Client: What are the two sequences?

Consultant: The target, a putative nucleic-acid-binding protein from Cupriavidus, is: MIGLDSNIVLRFLARDDPRQTVRATAIMKSLSTSLRGFIPVAVLLEVVWTMRRQYGSDRASIARIVDYLIGCEELVVESSDVVKSALYLYRQKRGDFPDCLIMRACEAAGCSQTLTFDRRAAEGNGMRLVS

The starting design, a 74-residue minibinder with two helices, is: SRFLKMELEILPDILKNMAKFLKKLKKKAKKKGGGDEEAEERIKRVDKRAKAVRKQLKELKKEMKEEEEEKKKQ

The predicted pose of the binder on its target:
């Protein structure tokens, strides 16, 4: 199993650098069900953040990207059940995907609530606002 | 392959969003009255990336056609 850094995943998804895209595509095409690529949660979050901030991806595009990565047989996304649950929350609510993932990860760890100073996170996905 | 089919769904969305993002950046720079070198450099970077994405989408569609034609020969 091969670990994938965020720049590999980003070049494959966005294809915005011709030379690096060729290399990233070759790496991704070399993956199989017998030699899968591993995507840490940290990489997933960096990819989502970068696609939003540098590529202007909207909510629908972010959901599609996450869904693609977790649905690919040649990939293993860290804590994929938590990520799937976060994606479901993201589609139902107005919260940002990283906040949805934090909420679901805390739930999976047995937390009774997730505290935040961020009013948007509290309103968007059910975190508890601390004043 | 499966990667090619899924990328054909994602890459058009990326390009569409980049086009909208580029319009927003240009509109914002116009409100400042121009001459903002940082804003203009960001516009150039996004435009360059969008052109690269458009070229790659064209190549991906071509690769997909070639893959489909090869399957018909089998």
């Amino acid at each position: 199993m091969i670990g994938l850094d965020s720049n590999i995943v980003l070049r494959f998804l966005a294809r915005d650098d011709p030379r690096q895209t060729v290399r990233a595509t070759a790496i991704m095409k070399s993956l199989s069900t017998s030699l899968r690529g591993f995507i840490p949660v940290a990489v997933l979050l960096e990819v989502v953040w970068t696609m939003r901030r540098q590529y202007g991806s909207d909510r629908a595009s972010i959901a599609r990207i996450v869904d693609y990565l977790i649905g690919c047989e040649e990939l293993v996304v860290e804590s994929s059940d938590v990520v799937k649950s976060a994606l479901y929350l993201y589609r139902q609510k107005r919260g940002d995907f990283p906040d949805c993932l934090i909420m679901r990860a805390c739930e999976a760890a047995g937390c009774s609530q997730t505290l935040t100073f961020d009013r948007r996170a509290a309103e968007g996905n059910g975190m508890r606002l601390v004043s | 392959s499966r990667f090619l089919k899924m990328e054909l769904e994602i890459l058009p969305d990326i390009l569409k969003n980049m086009a909208k993002f580029l319009k927003k950046l240009k509109k914002k720079a116009k409100k400042k009255g121009g001459g903002d070198e940082e804003a203009e450099e960001r516009i150039k970077r996004v435009d360059k990336r969008a052109k690269a994405v458009r070229k790659q989408l064209k190549e991906l569609k071509k690769e997909m056609k070639e893959e489909e034609e090869e399957k018909k020969k089998q």

Client: Where do they meet?

Consultant: The binder's first helix lies along a largely hydrophobic target surface that includes Phe12, Met28, Met51, Tyr55, Ile65 and Tyr68. Its second helix meets the target loop carrying Arg15 and Asp16. All structures and binding changes here are computed, not measured. Each round is compared with the incumbent, the best design so far.

Client: The first round changes the binder by Asp13Leu/Phe21His/Val53Trp. What happens?

Consultant: It is predicted to weaken binding. In the starting design, Asp13 forms a salt bridge with target Arg64, Phe21 rests on target Gln54 and Gly56, and Val53 touches target Asp16. The variant has no reliable pose, and the three mutations cannot be judged separately.

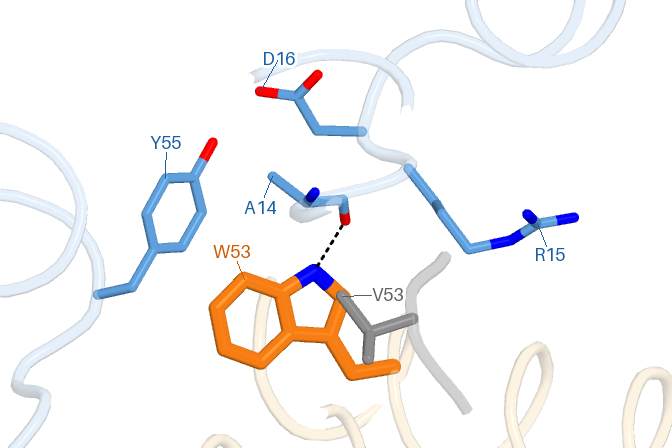
Val53Trp near target Ala14, Arg15, Asp16 and Tyr55, with the old side chain gray, the new one orange and target residues blue. Dashes in these pictures mark polar contacts in a single prediction; the text follows the consensus of the predictions, so the two can differ.

Client: What about Arg49Asn, in the second helix?

Consultant: Predicted binding weakens, and no dependable pose emerges. Arg49 pairs with target Asp16, hydrogen-bonds to Gln54 and lies against Tyr55. Asparagine is shorter and uncharged, so it probably cannot replace those interactions.

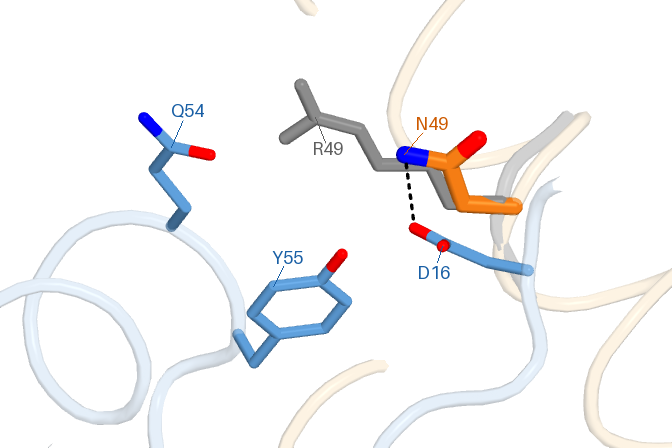
Arg49Asn with target Asp16, Gln54 and Tyr55.

Client: And Ser1Gly, at the binder's tip?

Consultant: This is predicted to strengthen binding, and it becomes the incumbent. Neither residue holds a steady target contact, so the effect looks indirect. Binder Arg2 gains a hydrogen bond to the backbone of target Lys29, and binder Lys5 pairs with target Asp67. Binder Phe3 trades target Tyr68, Cys72 and Glu74 for Lys29. A more flexible tip may let these neighbors resettle.

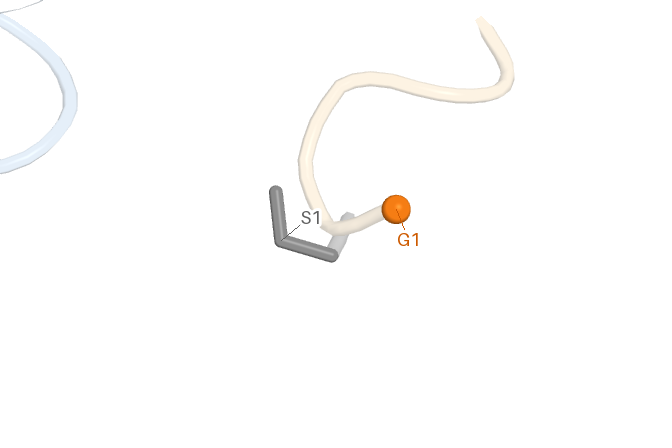
Ser1Gly, with no target residue close enough to be drawn.

Client: How does Glu9Pro fare?

Consultant: It is predicted to weaken binding greatly, leaving no trustworthy pose. Glu9 has no steady target contact in this incumbent, but it sits within the first helix. Proline lacks the backbone amide hydrogen that a helix needs, so it likely distorts the segment carrying much of the interface.

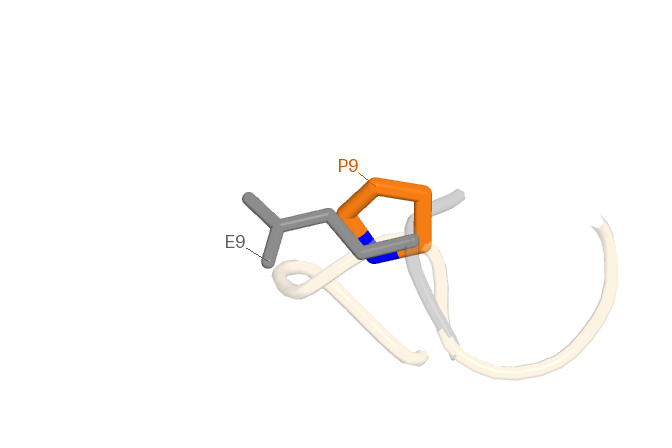
Glu9Pro, with no target residue near enough to show.

Client: What does Phe3Ile do?

Consultant: The prediction is weaker binding. Phe3 sits against target Phe12, Met28 and Lys29. Isoleucine keeps the first two and reaches Leu31, Cys72 and Glu74, but the pose shifts, and the binder's links from Arg2 to target Lys29 and from Lys5 to target Asp67 disappear. A flat aromatic ring may suit this patch better than a branched chain.

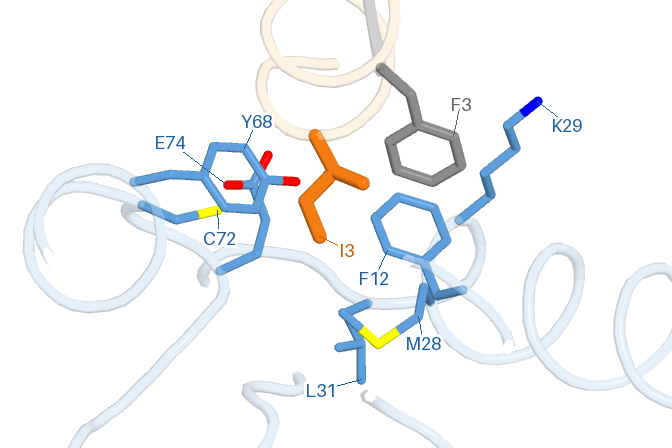
Phe3Ile among target Phe12, Met28, Lys29, Leu31, Tyr68, Cys72 and Glu74.

Client: And Ile10Val?

Consultant: Binding is predicted to weaken. Ile10 nestles against target Ile65 and Tyr68, whereas valine, one carbon smaller, only grazes them. This hydrophobic spot seems to need the extra reach.

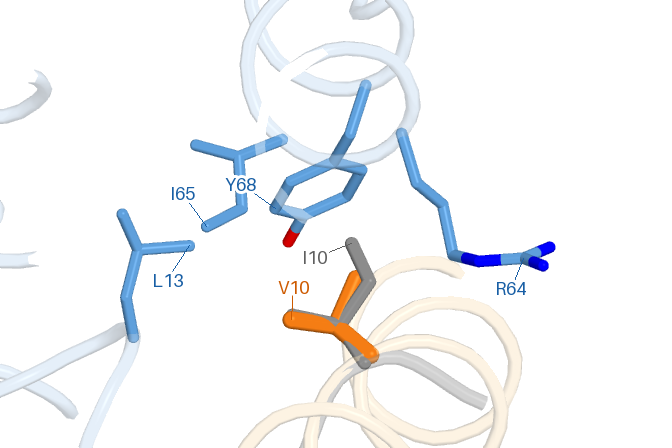
Ile10Val with target Leu13, Arg64, Ile65 and Tyr68.

Client: What comes of Arg2Gly?

Consultant: Predicted binding is essentially unchanged, so the incumbent stays. Arg2 hydrogen-bonds to the backbone of target Met28, Lys29 and Leu31 and leans on Glu74, while glycine merely brushes Glu74. Those exposed hydrogen bonds apparently add little, perhaps because water serves about as well.

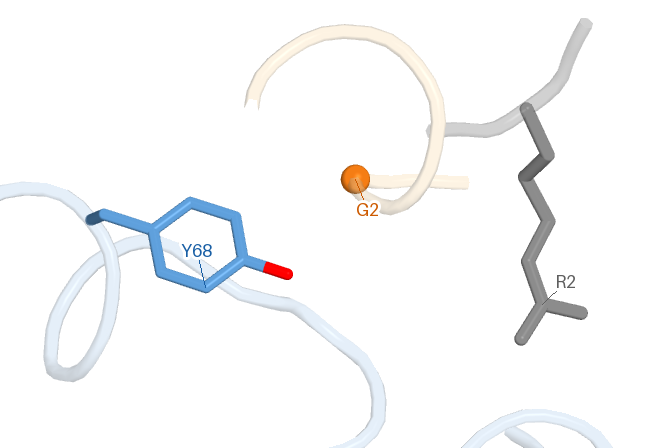
Arg2Gly near target Tyr68, with the old binder laid onto the new pose.

Client: And Lys5Leu, in the first helix?

Consultant: It makes no appreciable difference to predicted binding and is not kept. The salt bridge from Lys5 to target Asp67 goes, and leucine hardly reaches target Tyr68. That charge pair appears dispensable.

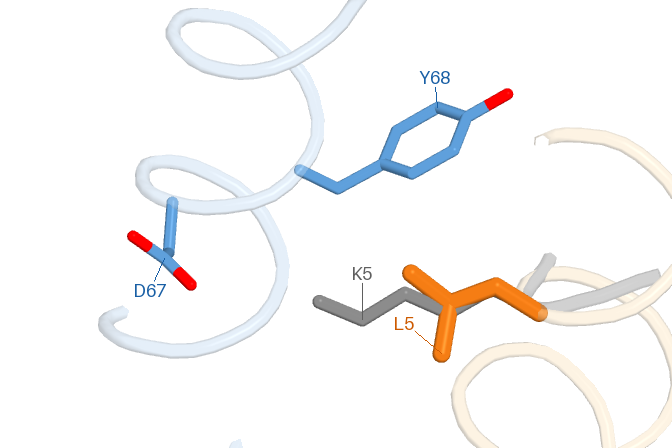
Lys5Leu with target Asp67 and Tyr68.

Client: How about Arg2Leu/Phe21Thr/Arg42Glu?

Consultant: Together they are predicted to weaken binding. Leu2 retains only the contact with target Glu74. Thr21 gives up the phenylalanine's packing on target Gln54, Tyr55 and Gly56. Glu42 removes a like-charge pairing with target Arg53, but also a hydrogen bond to its backbone. Since position 2 tolerates glycine, the other two are likelier causes, though neither is isolated.

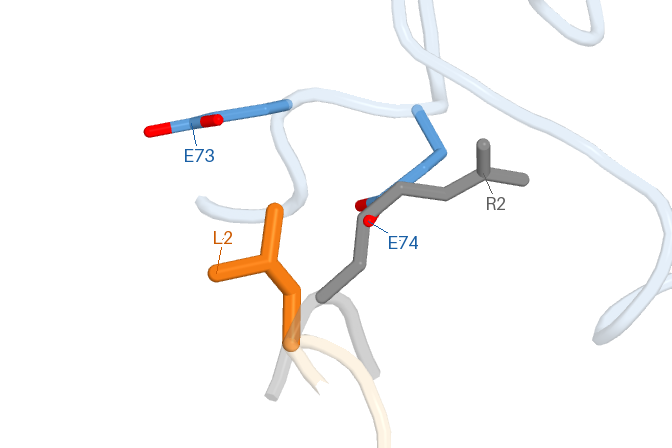
Arg2Leu near target Glu73 and Glu74, with the old binder superposed on the new pose.

Client: What is the result for Met6Gln/Ile14Val/Phe21Val?

Consultant: A large weakening of binding is predicted, with no credible pose. In the incumbent, Met6 lies on target Phe12, Leu13 and Tyr68, Ile14 on target Met51, and Phe21 on the target stretch from Gln54 to Gly56. Making one polar and two smaller plausibly erodes hydrophobic packing all along the helix, but their individual shares are unknown.

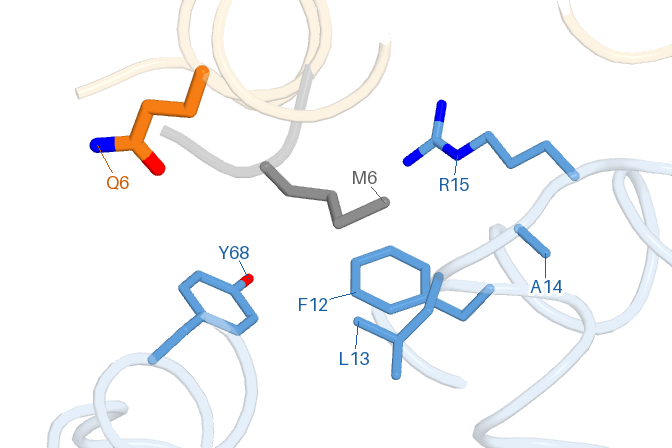
Met6Gln with target Phe12, Leu13, Ala14, Arg15 and Tyr68, the variant laid onto the earlier design's pose.

Client: And Arg2Tyr/Glu7Leu/Glu69Ala?

Consultant: This set is predicted to strengthen binding greatly and becomes the new incumbent. The pose shifts. Tyr2 packs against target Tyr68 and Cys72 and hydrogen-bonds to the Tyr68 backbone. Leu7 replaces a salt bridge to target Arg15 with packing against Leu13 and Arg15. Binder Phe3 also gains target Tyr68, Leu69 and Cys72. Position 69 of the binder has no steady contact before or after. Broader hydrophobic burial is a reasonable explanation, although no single mutation can take the credit.

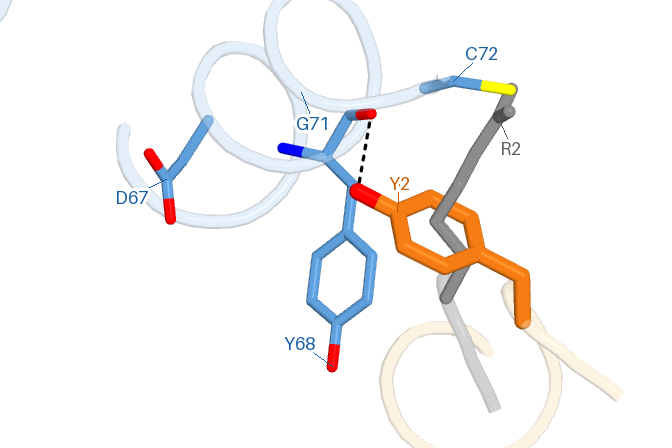
Arg2Tyr with target Asp67, Tyr68, Gly71 and Cys72, the old binder laid onto the new pose.

Client: From that incumbent, what does Asn17Asp do?

Consultant: It is predicted to weaken binding sharply. Asn17 hydrogen-bonds to the backbone of target Gln54 and rests on Tyr55 and Gly56. Aspartate instead sits by target Ser57, bonding to Ser61 and the Asp58 backbone, close to Asp58's negative charge. Its side chain cannot donate a hydrogen bond as asparagine's does, which may explain the move. Farther away, binder Phe3 loses target Tyr68 and Leu69.

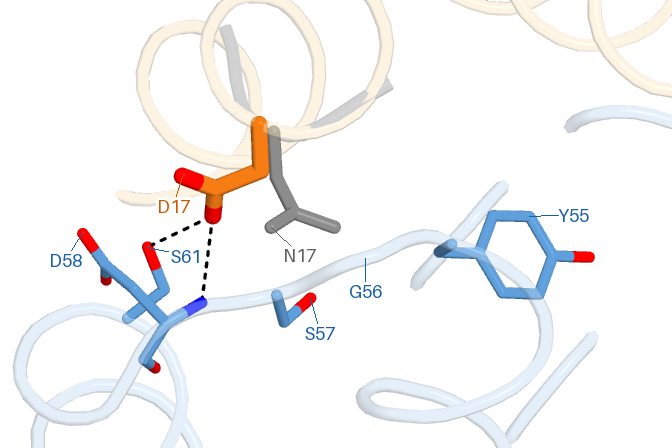
Asn17Asp with target Tyr55, Gly56, Ser57, Asp58 and Ser61, the old binder laid onto the new pose.

Client: What if the change is Asn17Asp/Ala52Val/Val53Gln?

Consultant: Predicted binding is again much weaker. Asp17 loses target Gln54 and Tyr55 and lies near Asp58. Val52 adds target Asp17 to the alanine's contacts with Asp16 and Pro18, and Gln53 gains a hydrogen bond to the backbone of target Ala14. These additions do not rescue a design carrying Asn17Asp.

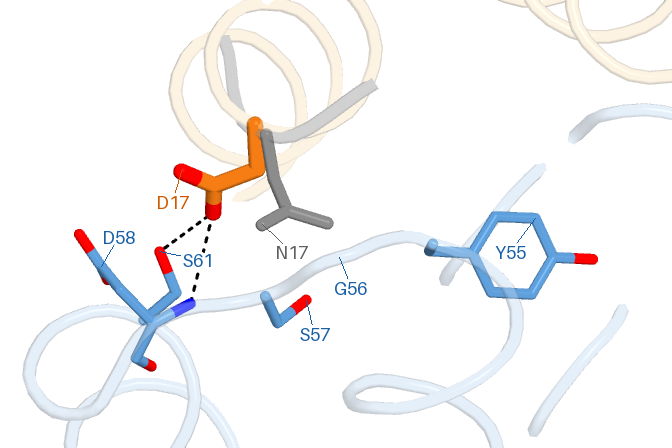
Asn17Asp in the triple mutant, near target Tyr55, Gly56, Ser57, Asp58 and Ser61, with the old binder superposed on the new pose.

Client: And Ala52Val alone?

Consultant: That is predicted to weaken binding substantially. Valine touches target Asp16 and Pro18 just as alanine does, so the local contacts do not explain it. Elsewhere, binder Asn17 exchanges target Gln54 and Tyr55 for a backbone bond to Gly56, and binder Phe3 loses target Leu69. The extra bulk may nudge the whole binder out of register.

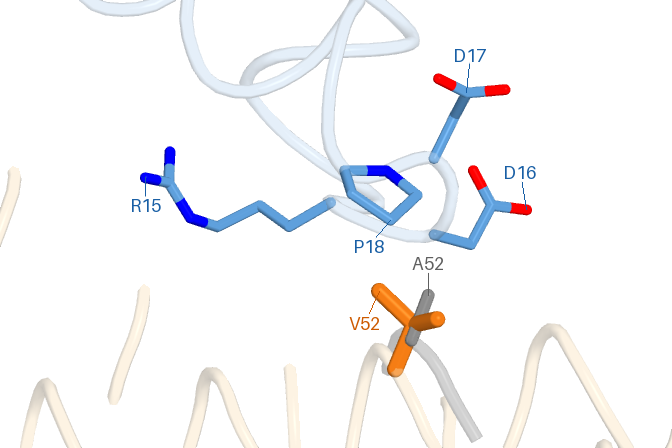
Ala52Val beside target Arg15, Asp16, Asp17 and Pro18.

Client: How does Asn17Asp/Val53Gln/Gln56Glu turn out?

Consultant: The combination is predicted to weaken binding heavily. Glu56 turns a hydrogen bond with target Arg15 into a salt bridge, and Gln53 bonds to the target Ala14 backbone, but Asp17 keeps only target Gly56. It is not close to target Asp58 here, so repulsion cannot be the whole explanation. All three Asn17Asp variants lose the Gln54 bond and Tyr55 packing, which points to these as the more consistent cause.

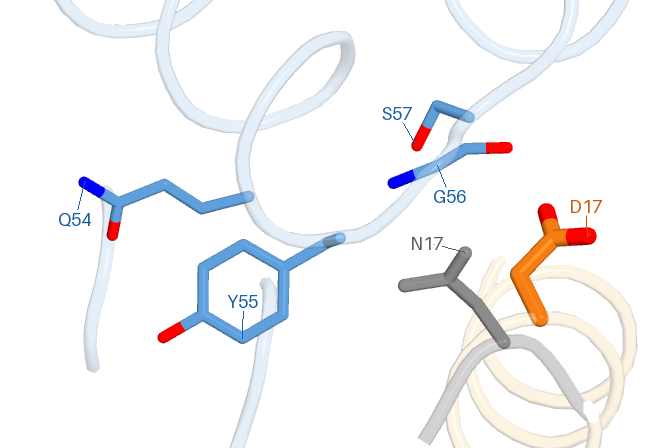
Asn17Asp with target Gln54, Tyr55, Gly56 and Ser57.

Client: What does Glu9Pro do on the present incumbent?

Consultant: Much weaker binding is predicted, with no reliable pose. Glu9 now lies against target Arg64 and forms a salt bridge with it, so proline removes that pairing as well as probably disrupting the helix.

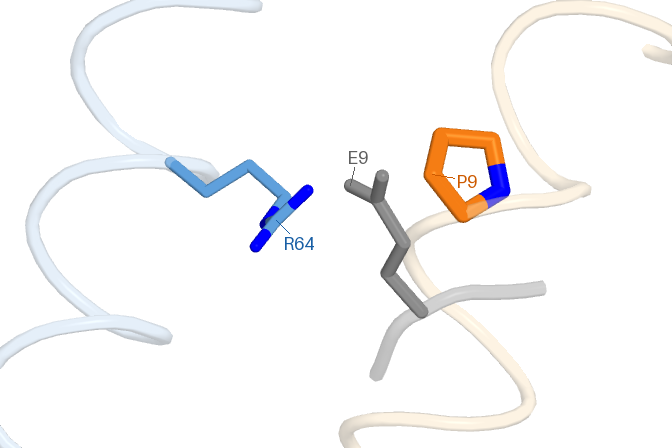
Glu9Pro beside target Arg64.

Client: And Glu9Gly?

Consultant: Glycine is also predicted to weaken binding greatly. A backbone hydrogen bond to target Arg64 replaces the salt bridge, while binder Phe3 loses target Tyr68 and Leu69, and binder Met6 loses target Ile65. Glycine and proline both destabilize helices, and proline is harmful even where there is no salt bridge to lose, so helix stability probably matters here alongside charge.

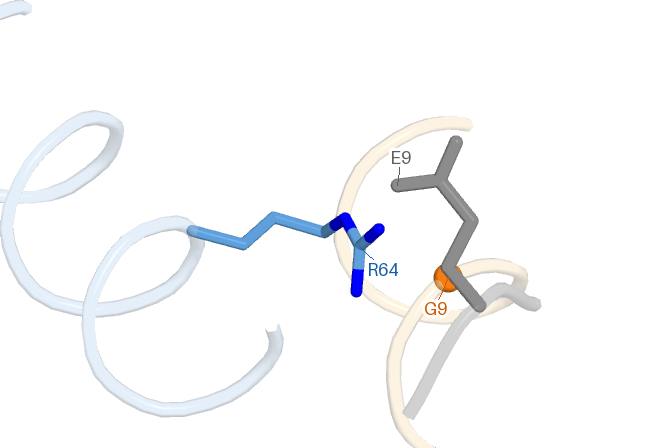
Glu9Gly beside target Arg64.

Client: Which design is best overall?

Consultant: The one carrying Ser1Gly/Arg2Tyr/Glu7Leu/Glu69Ala. It has a confidently modelled interface and is predicted to bind much more strongly than the starting design. Its sequence is: GYFLKMLLEILPDILKNMAKFLKKLKKKAKKKGGGDEEAEERIKRVDKRAKAVRKQLKELKKEMKEEEAEKKKQ

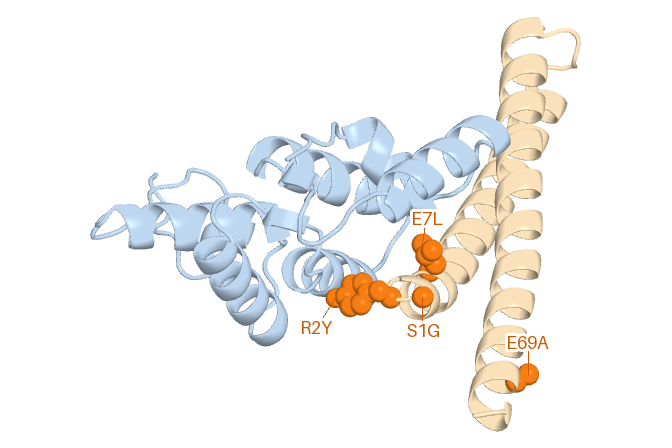
The final complex, with the target pale blue, the binder pale orange and side chains that differ from the start as orange spheres.

Client: So what does this target want from a binder?

Consultant: The predictions favor an unbroken first helix with a well-filled hydrophobic face. Binder position 3 prefers phenylalanine to isoleucine against target Phe12 and Met28, and position 10 prefers isoleucine to valine beside target Ile65. Tyr2 on target Tyr68 and Leu7 on target Leu13 belong to the most favorable set of mutations, while Met6 and Ile14 continue the nonpolar face, though none of these four is tested alone. Glycine is favored at the very tip.

A few polar contacts also appear important: binder Asn17 donating to the target Gln54 backbone, binder Arg49 pairing with target Asp16, and a helix-friendly Glu9 beside target Arg64. Position 52 does better as a small alanine against target Asp16 and Pro18.

The predictions argue against proline or glycine at position 9, aspartate at 17, valine at 52, and trimming the hydrophobic face. They give little weight to the exposed polar contacts of the original Arg2 and Lys5, and new salt bridges or hydrogen bonds do not make up for a design that loses its main packing.